Antibody Fv substitutions against a Panagrellus redivivus USP8_dimer domain-containing protein

The starting design is an antibody Fv that sits across a short loop and the neighboring helices of its target, a USP8_dimer domain-containing protein from Panagrellus redivivus. All structures and binding outcomes here are predictions, with no measurements behind them.

Target, possibly one domain of the full protein: MPLIKVCQSLDSLYNIAMAYLTEKDIEKAFGYFLRFVDAVVEQLPKHPNYSSITPEYNDKLCRRTIHAISTAEKLKTEIFKSYCS

Starting Fv: VH: DVQLQESGPSLVKPSQTLSLTCSVTGDSVTSQSWSWIRKFPGNRLEYMGFVNRSGSTGYNPSLKSRISITRDTSKNQYYLDLNSVTTEDTATYYCANSKLDYWGQGTLVTVSA VL: DIVLTQSPATLSVTPGNSVSLSCRASQSIESGLHWYQQKSHESPRLLIKYADILESGIPSRFSGSGSGTDFTLSINSVETEDFGMYFCQQNTARISTFGGGTKLEIK

Structure prediction before any mutation:
């Protein structure tokens, strides 16, 4: 799969997670944030053309990854409180 | 073409529970996430919390020990309960969908002895 | 916790003049900033979504700009019906937050 298609898929995952978060569908938002983080942290670095990612796009991925991790942690806490109450 | 209407008491005494109802028409209460927002005297808005399509809730940390949001699918309504109110809870209360593009008209609740 | 800081708190303007209202986020929210108008005795009304997308039915004299942390709502040639409160709002966190508001009043 071309690197540009992989990057488009990452943008889509993040945008889907954000759409669910806006709607307060926290269970689905949590799942999509985790998929995004896994794709950026575990999958993307294995791409043959990974070194071709621009510094600008990498900065965007870093900001989104930090936001996704922080948000997923907060959503996890809320989901588990609802389940265990 | 969603319509929202708040109802409940306009006056509540300190230490009591403020209970409000939002009646939803034009959509099912289970088809979206629904929120409560309030506006204090002095025009400050505060997002209070939500109940989503699966029935999960999320609450503003400033309120989380005092707030409960529930829904009733048979009446197509959702509810706000705010415990142990003080005069600082005097505000206009709004129901809205969680995208915040549909709002009720608002209901003023005064907390006074 | 994303804090939205609006400035100025009050803006006095003569009808026909243009104004800009500022909203600053405590951390980057990309384009996840929305603008609401609230007139006396009315519910909030969505004006601009996602920083710069005009909501259907809103006059074109309203526009939004910005990305990241600094956002602006502009009203070109203010009309008498535009006076009231303006709020920015974000939905990029689990709990939404609002700015403190800017009151637009007649000079």

Numbering runs sequentially along each chain and follows no antibody scheme. The heavy-chain CDRs gather around target residues E23 to E27. Light-chain CDR3 also reaches target K24, along with M18, T22, H67, L75 and E78, while light-chain E30 forms a salt bridge with target R64. Each mutant is made from and compared with the template, the best design so far.

1. Light-chain S96->Y replaces a CDR3 serine that hydrogen-bonds to target K24. Predicted affinity is essentially unchanged, and the template stays. Tyrosine makes the same bond while heavy-chain contacts shift in both directions, so the position appears to accept a larger side chain without profiting from it.

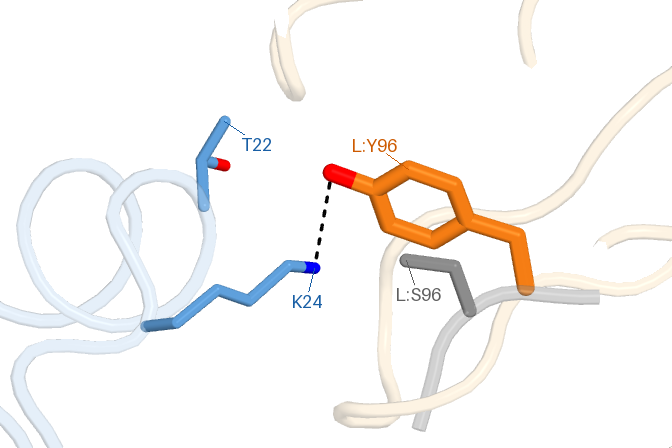
Light-chain S96->Y is shown with the old side chain in gray, the new one in orange, and target T22 and K24 in blue. These views use one predicted model apiece and draw its polar contacts as dashes; the text goes by what most predictions agree on, which may be fewer bonds.

2. Heavy-chain N52->I changes a CDR2 asparagine that hydrogen-bonds to target E27 and the backbone of target K24. Predicted affinity falls sharply, and the mutant is dropped. The complex cannot be modelled reliably, so its contacts are unknown. A likely cause is that isoleucine has no polar group to replace the amide's bonds.

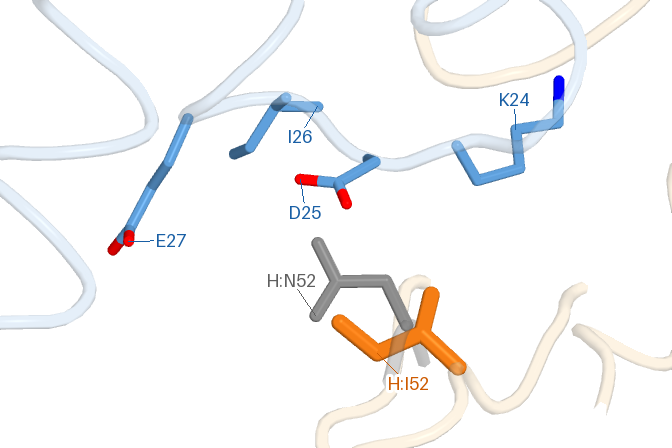
Heavy-chain N52->I is shown with target K24, D25, I26 and E27.

3. Heavy-chain S98->A removes the hydroxyl from a CDR3 residue resting against target K24. The calculation favors this mutant, which becomes the template. Alanine touches both E23 and K24 of the target, although the backbone bond from light-chain A93 to target K24 is lost. The serine had no evident hydrogen bond to the target, and a methyl group may fit better against the nonpolar parts of these residues.

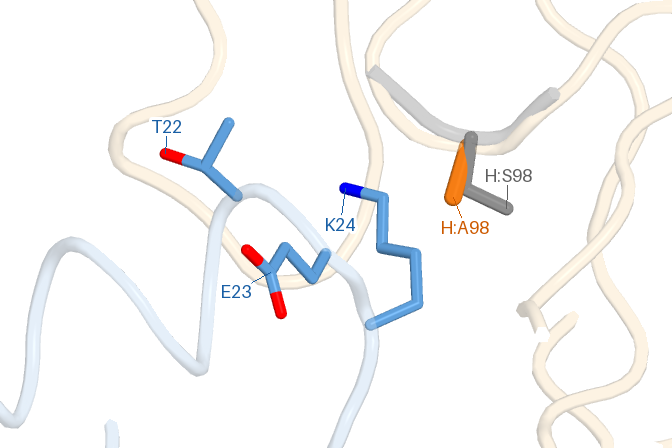
Heavy-chain S98->A appears beside target T22, E23 and K24.

4. Light-chain R94->L replaces a CDR3 arginine that lies against target K74, L75 and E78, forms a salt bridge with E78, and bonds through its backbone to target K24. The substitution is predicted to boost binding and is carried forward. Leucine keeps the backbone bond and settles against target L21 and L75. This hydrophobic fit seems to outweigh losing the salt bridge and the hydrogen bonds from light-chain N91 and S96 to target K24.

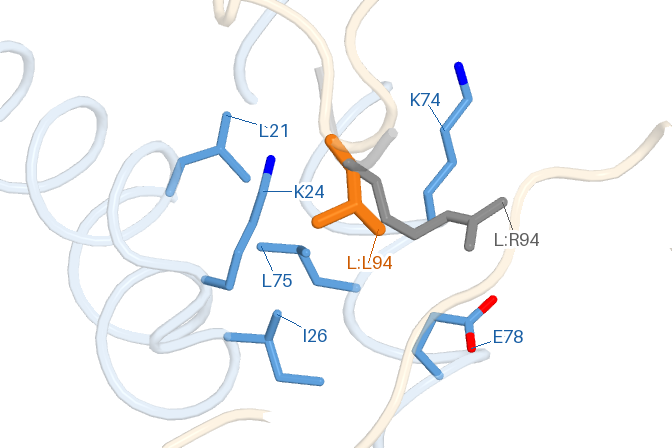
Light-chain R94->L is drawn among target L21, K24, I26, K74, L75 and E78.

5. Heavy-chain S33->A/F50->L/T57->Y/G58->I alters CDR1 and CDR2. S33 bonds to the backbone of target E23 and touches target K24, F50 covers target K24 and I26, and T57 and G58 only graze target E78. The mutant is strongly disfavored by the calculation and is discarded. Heavy-chain I58 reaches target I26 and E78, but A33 and L50 retain only their contact with target K24, and heavy-chain N52 and S54 lose their hydrogen bonds. That disrupted network plausibly explains the result, though no single substitution can be blamed.

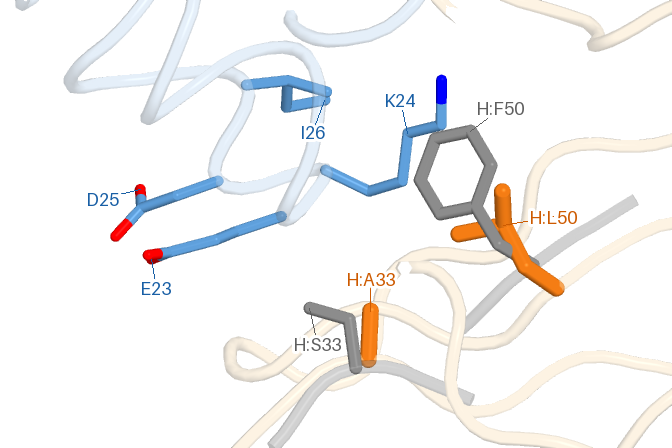
Heavy-chain S33->A/F50->L is shown with target E23, K24, D25 and I26.

6. Light-chain S31->T/N91->D/T92->V/A93->D spans CDR1 and CDR3. S31 has no lasting target contact, N91 touches target T22, and A93 brushes target L21 and K24. T92 rests on target M18 and H67, with its backbone bonded to the latter. Predicted affinity holds level, so the template is retained. Light-chain D91 gains a hydrogen bond to target T22, while V92 keeps the backbone bond but loses its packing against target H67. The other two residues remain peripheral, and the small changes may cancel.

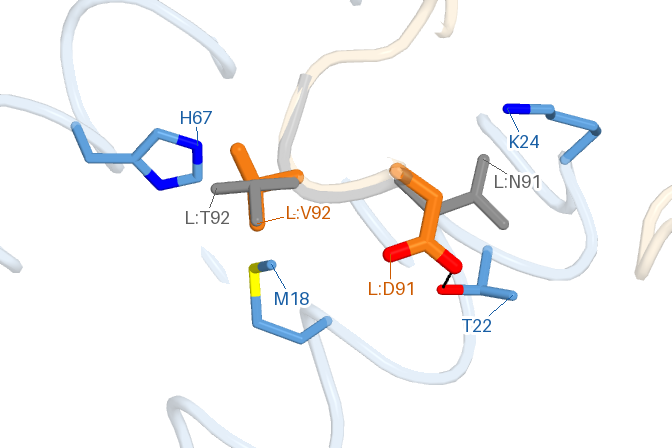
Light-chain N91->D/T92->V appears with target M18, T22, K24 and H67.

7. Heavy-chain S54->R exchanges a CDR2 serine that hydrogen-bonds to target E27. The calculation shows no clear preference, and the substitution is not adopted. Arginine forms salt bridges with target D25 and E27 but also approaches target K28, whose positive charge may offset the attraction.

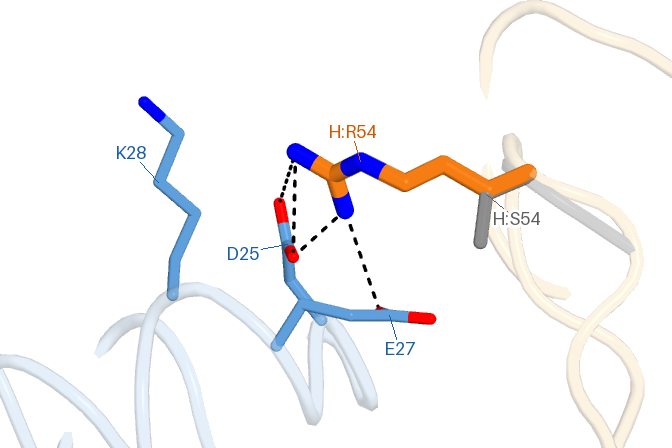
Heavy-chain S54->R is drawn beside target D25, E27 and K28.

8. Light-chain S31->E puts a negative charge at a CDR1 position with no persistent target contact. Predicted binding stays about the same, as does the template. Glutamate finds no partner either, which probably explains the indifference.

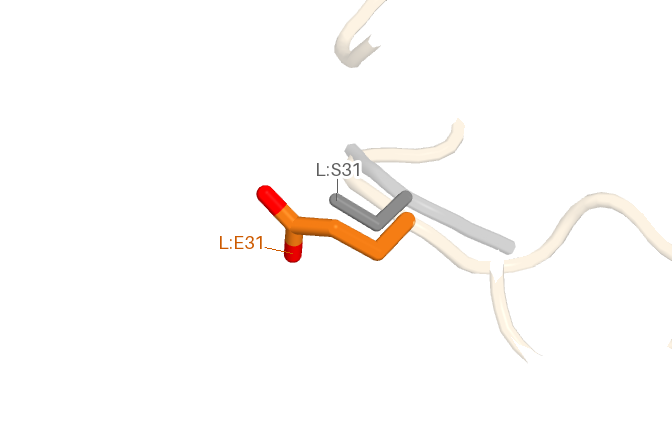
Light-chain S31->E is shown with no target residue near enough to draw.

9. Heavy-chain S56->V replaces a CDR2 serine that touches target I26 and hydrogen-bonds to target E27. Computed affinity scarcely moves, and the template stands. Valine gives up the bond but contacts target I26 and S82, while heavy-chain R53 gains packing against target D25. The added packing may compensate for the missing hydroxyl.

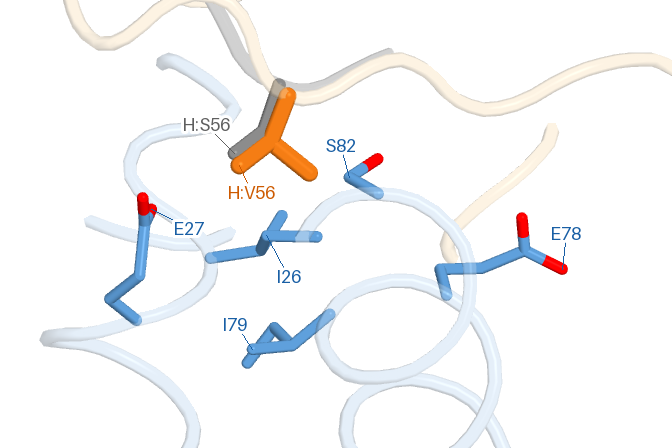
Heavy-chain S56->V appears with target I26, E27, E78, I79 and S82.

10. Heavy-chain N52->R substitutes the asparagine that lies against target K24 and bonds to its backbone and to target E27. This is predicted to diminish binding and is not kept. Arginine touches target K24 and I26 but makes neither bond. Heavy-chain S54 also loses its bond to target E27, and heavy-chain F50 and S56 lose their packing against target I26. Taken with the isoleucine mutant, this suggests that the site needs a compact hydrogen-bond donor.

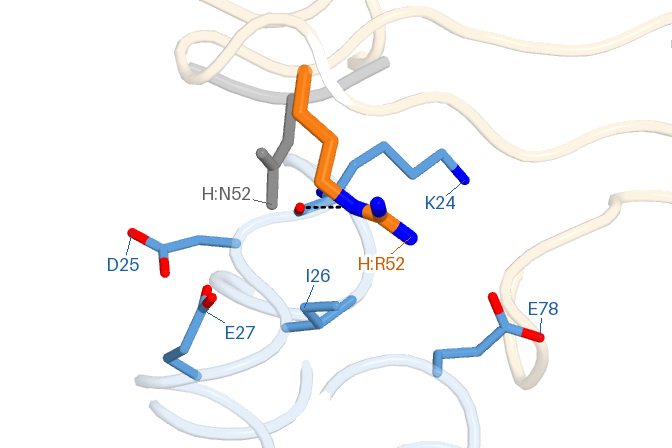
Heavy-chain N52->R is shown with target K24, D25, I26, E27 and E78.

11. Heavy-chain N52->D/S56->K/K99->D is combined with light-chain T92->I. In the template, N52 bonds to target K24 and E27, S56 meets target I26 and E27, K99 in CDR3 forms a salt bridge with target E23, and T92 contacts target M18 and H67. Predicted affinity falls steeply, leaving the template in place. Light-chain I92 preserves its contacts, but heavy-chain positions 52, 54 and 56 lose their hydrogen bonds, and heavy-chain D99 sits close to the like charge of target E23. Adding acids opposite an acidic stretch is a likely cause, although the substitutions are not tested separately.

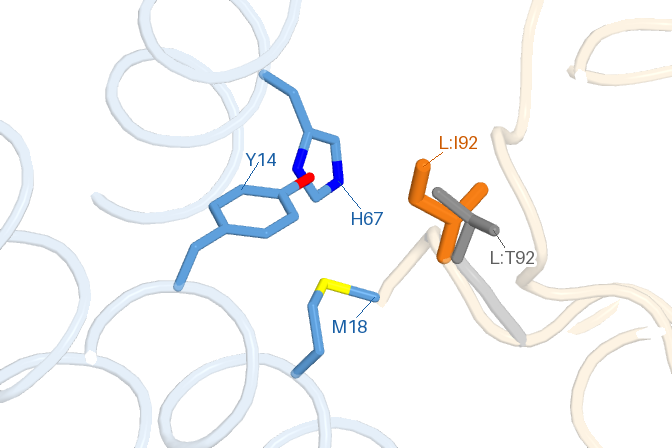
Light-chain T92->I is drawn with target Y14, M18 and H67.

12. Light-chain N91->V changes the CDR3 asparagine lying against target T22. The calculation rates it about equal to the template, which is retained. Valine keeps that contact, and light-chain Y50 now engages target M18 and T22. Meanwhile heavy-chain N52 and S54 lose their bonds to target E27, so gains on one chain may balance losses on the other.

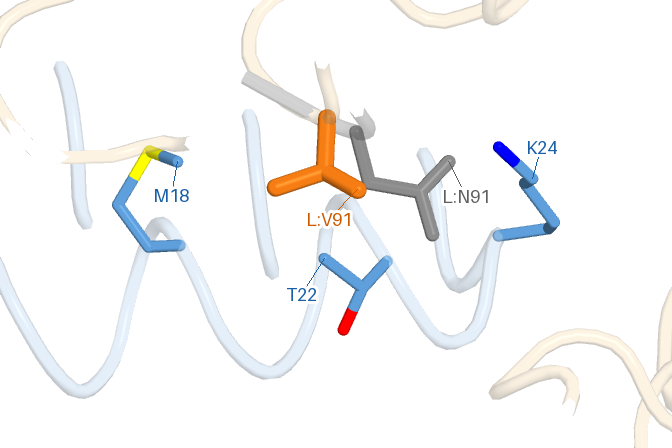
Light-chain N91->V appears beside target M18, T22 and K24.

13. Heavy-chain F50->L accompanies light-chain Y50->L/N91->R/T92->P. The phenylalanine covers target K24 and I26. On the light chain, Y50 in CDR2 grazes target T22, N91 rests against it, and T92 contacts target M18 and bonds through its backbone to target H67. The combination is predicted to diminish binding greatly and is set aside. No dependable bound arrangement emerges to explain why. Proline could distort the loop or remove a backbone donor, and heavy-chain F50->L also occurs in mutant 5, but neither effect is isolated.

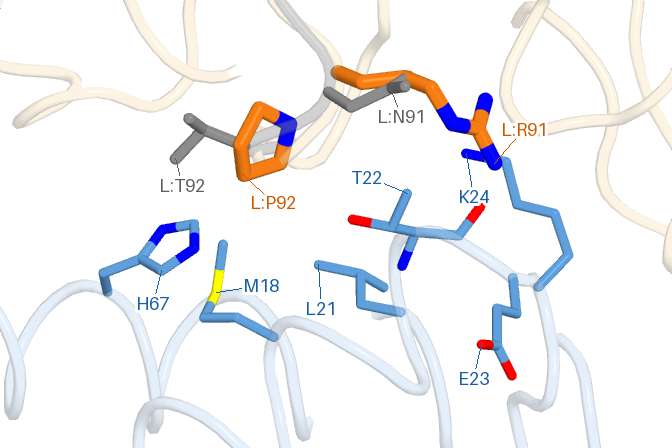
Light-chain N91->R/T92->P is overlaid on the template's pose, with target M18, L21, T22, E23, K24 and H67.

14. Heavy-chain S33->G/S54->R/S56->T is paired with light-chain Y50->K. S33 bonds to the backbone of target E23 and touches target K24, S54 and S56 bond to target E27, S56 also touches target I26, and Y50 skims target T22. Predicted affinity rises, and this mutant becomes the template. Heavy-chain R54 forms salt bridges with target D25 and E27, again near target K28, while heavy-chain T56 keeps both the packing and the hydrogen bond. Heavy-chain G33 and light-chain K50 make little or no contact. Since S54->R alone is neutral, the gain presumably involves the other substitutions or their combination.

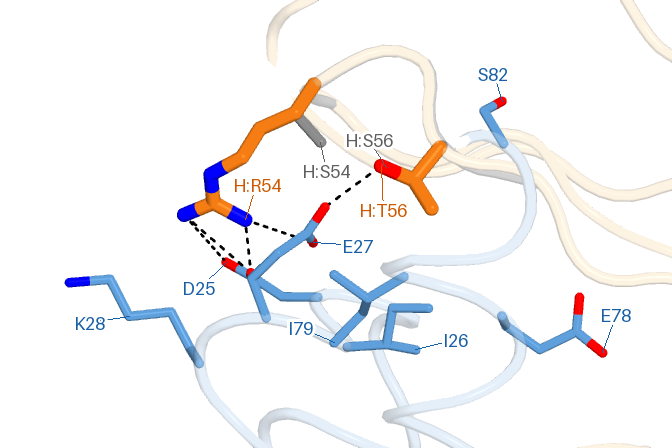
Heavy-chain S54->R/S56->T is shown with target residues including D25, I26, E27 and K28.

15. Heavy-chain G58->M adds a side chain to a CDR2 position in marginal contact with target E78 and K81. The calculation disfavors it, and glycine stays. Methionine lies against target E78, but heavy-chain T57 loses its hydrogen bonds to target K81, and light-chain L94 loses its packing against target L21. The extra bulk probably displaces these neighbors.

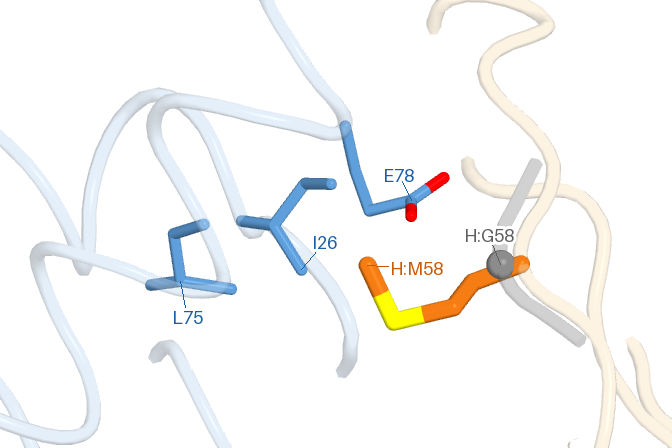
Heavy-chain G58->M is drawn with target I26, L75 and E78.

The best design overall is mutant 14, whose predicted binding is far better than that of the starting Fv and whose interface is modelled with confidence. It carries heavy-chain S33->G/S54->R/S56->T/S98->A and light-chain Y50->K/R94->L.

Final Fv: VH: DVQLQESGPSLVKPSQTLSLTCSVTGDSVTSQGWSWIRKFPGNRLEYMGFVNRRGTTGYNPSLKSRISITRDTSKNQYYLDLNSVTTEDTATYYCANAKLDYWGQGTLVTVSA VL: DIVLTQSPATLSVTPGNSVSLSCRASQSIESGLHWYQQKSHESPRLLIKKADILESGIPSRFSGSGSGTDFTLSINSVETEDFGMYFCQQNTALISTFGGGTKLEIK

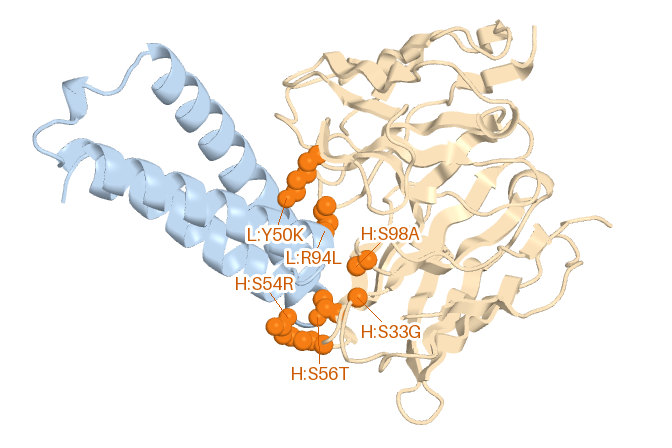
The final complex is shown with the target in pale blue, the binder in pale orange, and side chains that differ from the start as orange spheres.

The predictions favor a binder that grips target E23 to E27 with well-placed hydrogen bonds and close packing. Heavy-chain N52 is the clearest preference, since every mutant that replaces this small amide fares worse. Around it, the favored heavy chain has aromatic F50 over target K24 and I26, small nonpolar A98 against target E23 and K24, and basic K99 beside target E23. Heavy-chain R54 and T56 supply charge and a hydroxyl near target E27, though they are favored only as part of a combination.

On the light chain, the calculations prefer hydrophobic L94 against target L21 and L75 to a salt-bridging arginine. The best design also keeps the backbone bond from light-chain T92 to target H67, and the acidic light-chain E30, never varied here, against target R63 and R64. Light-chain positions 31, 91 and 96 tolerate some change without predicted gain. The predictions argue against replacing heavy-chain N52 or adding bulk at heavy-chain 58 and, less certainly, against acids facing target E23 and E27, leucine at heavy-chain 50 and proline at light-chain 92.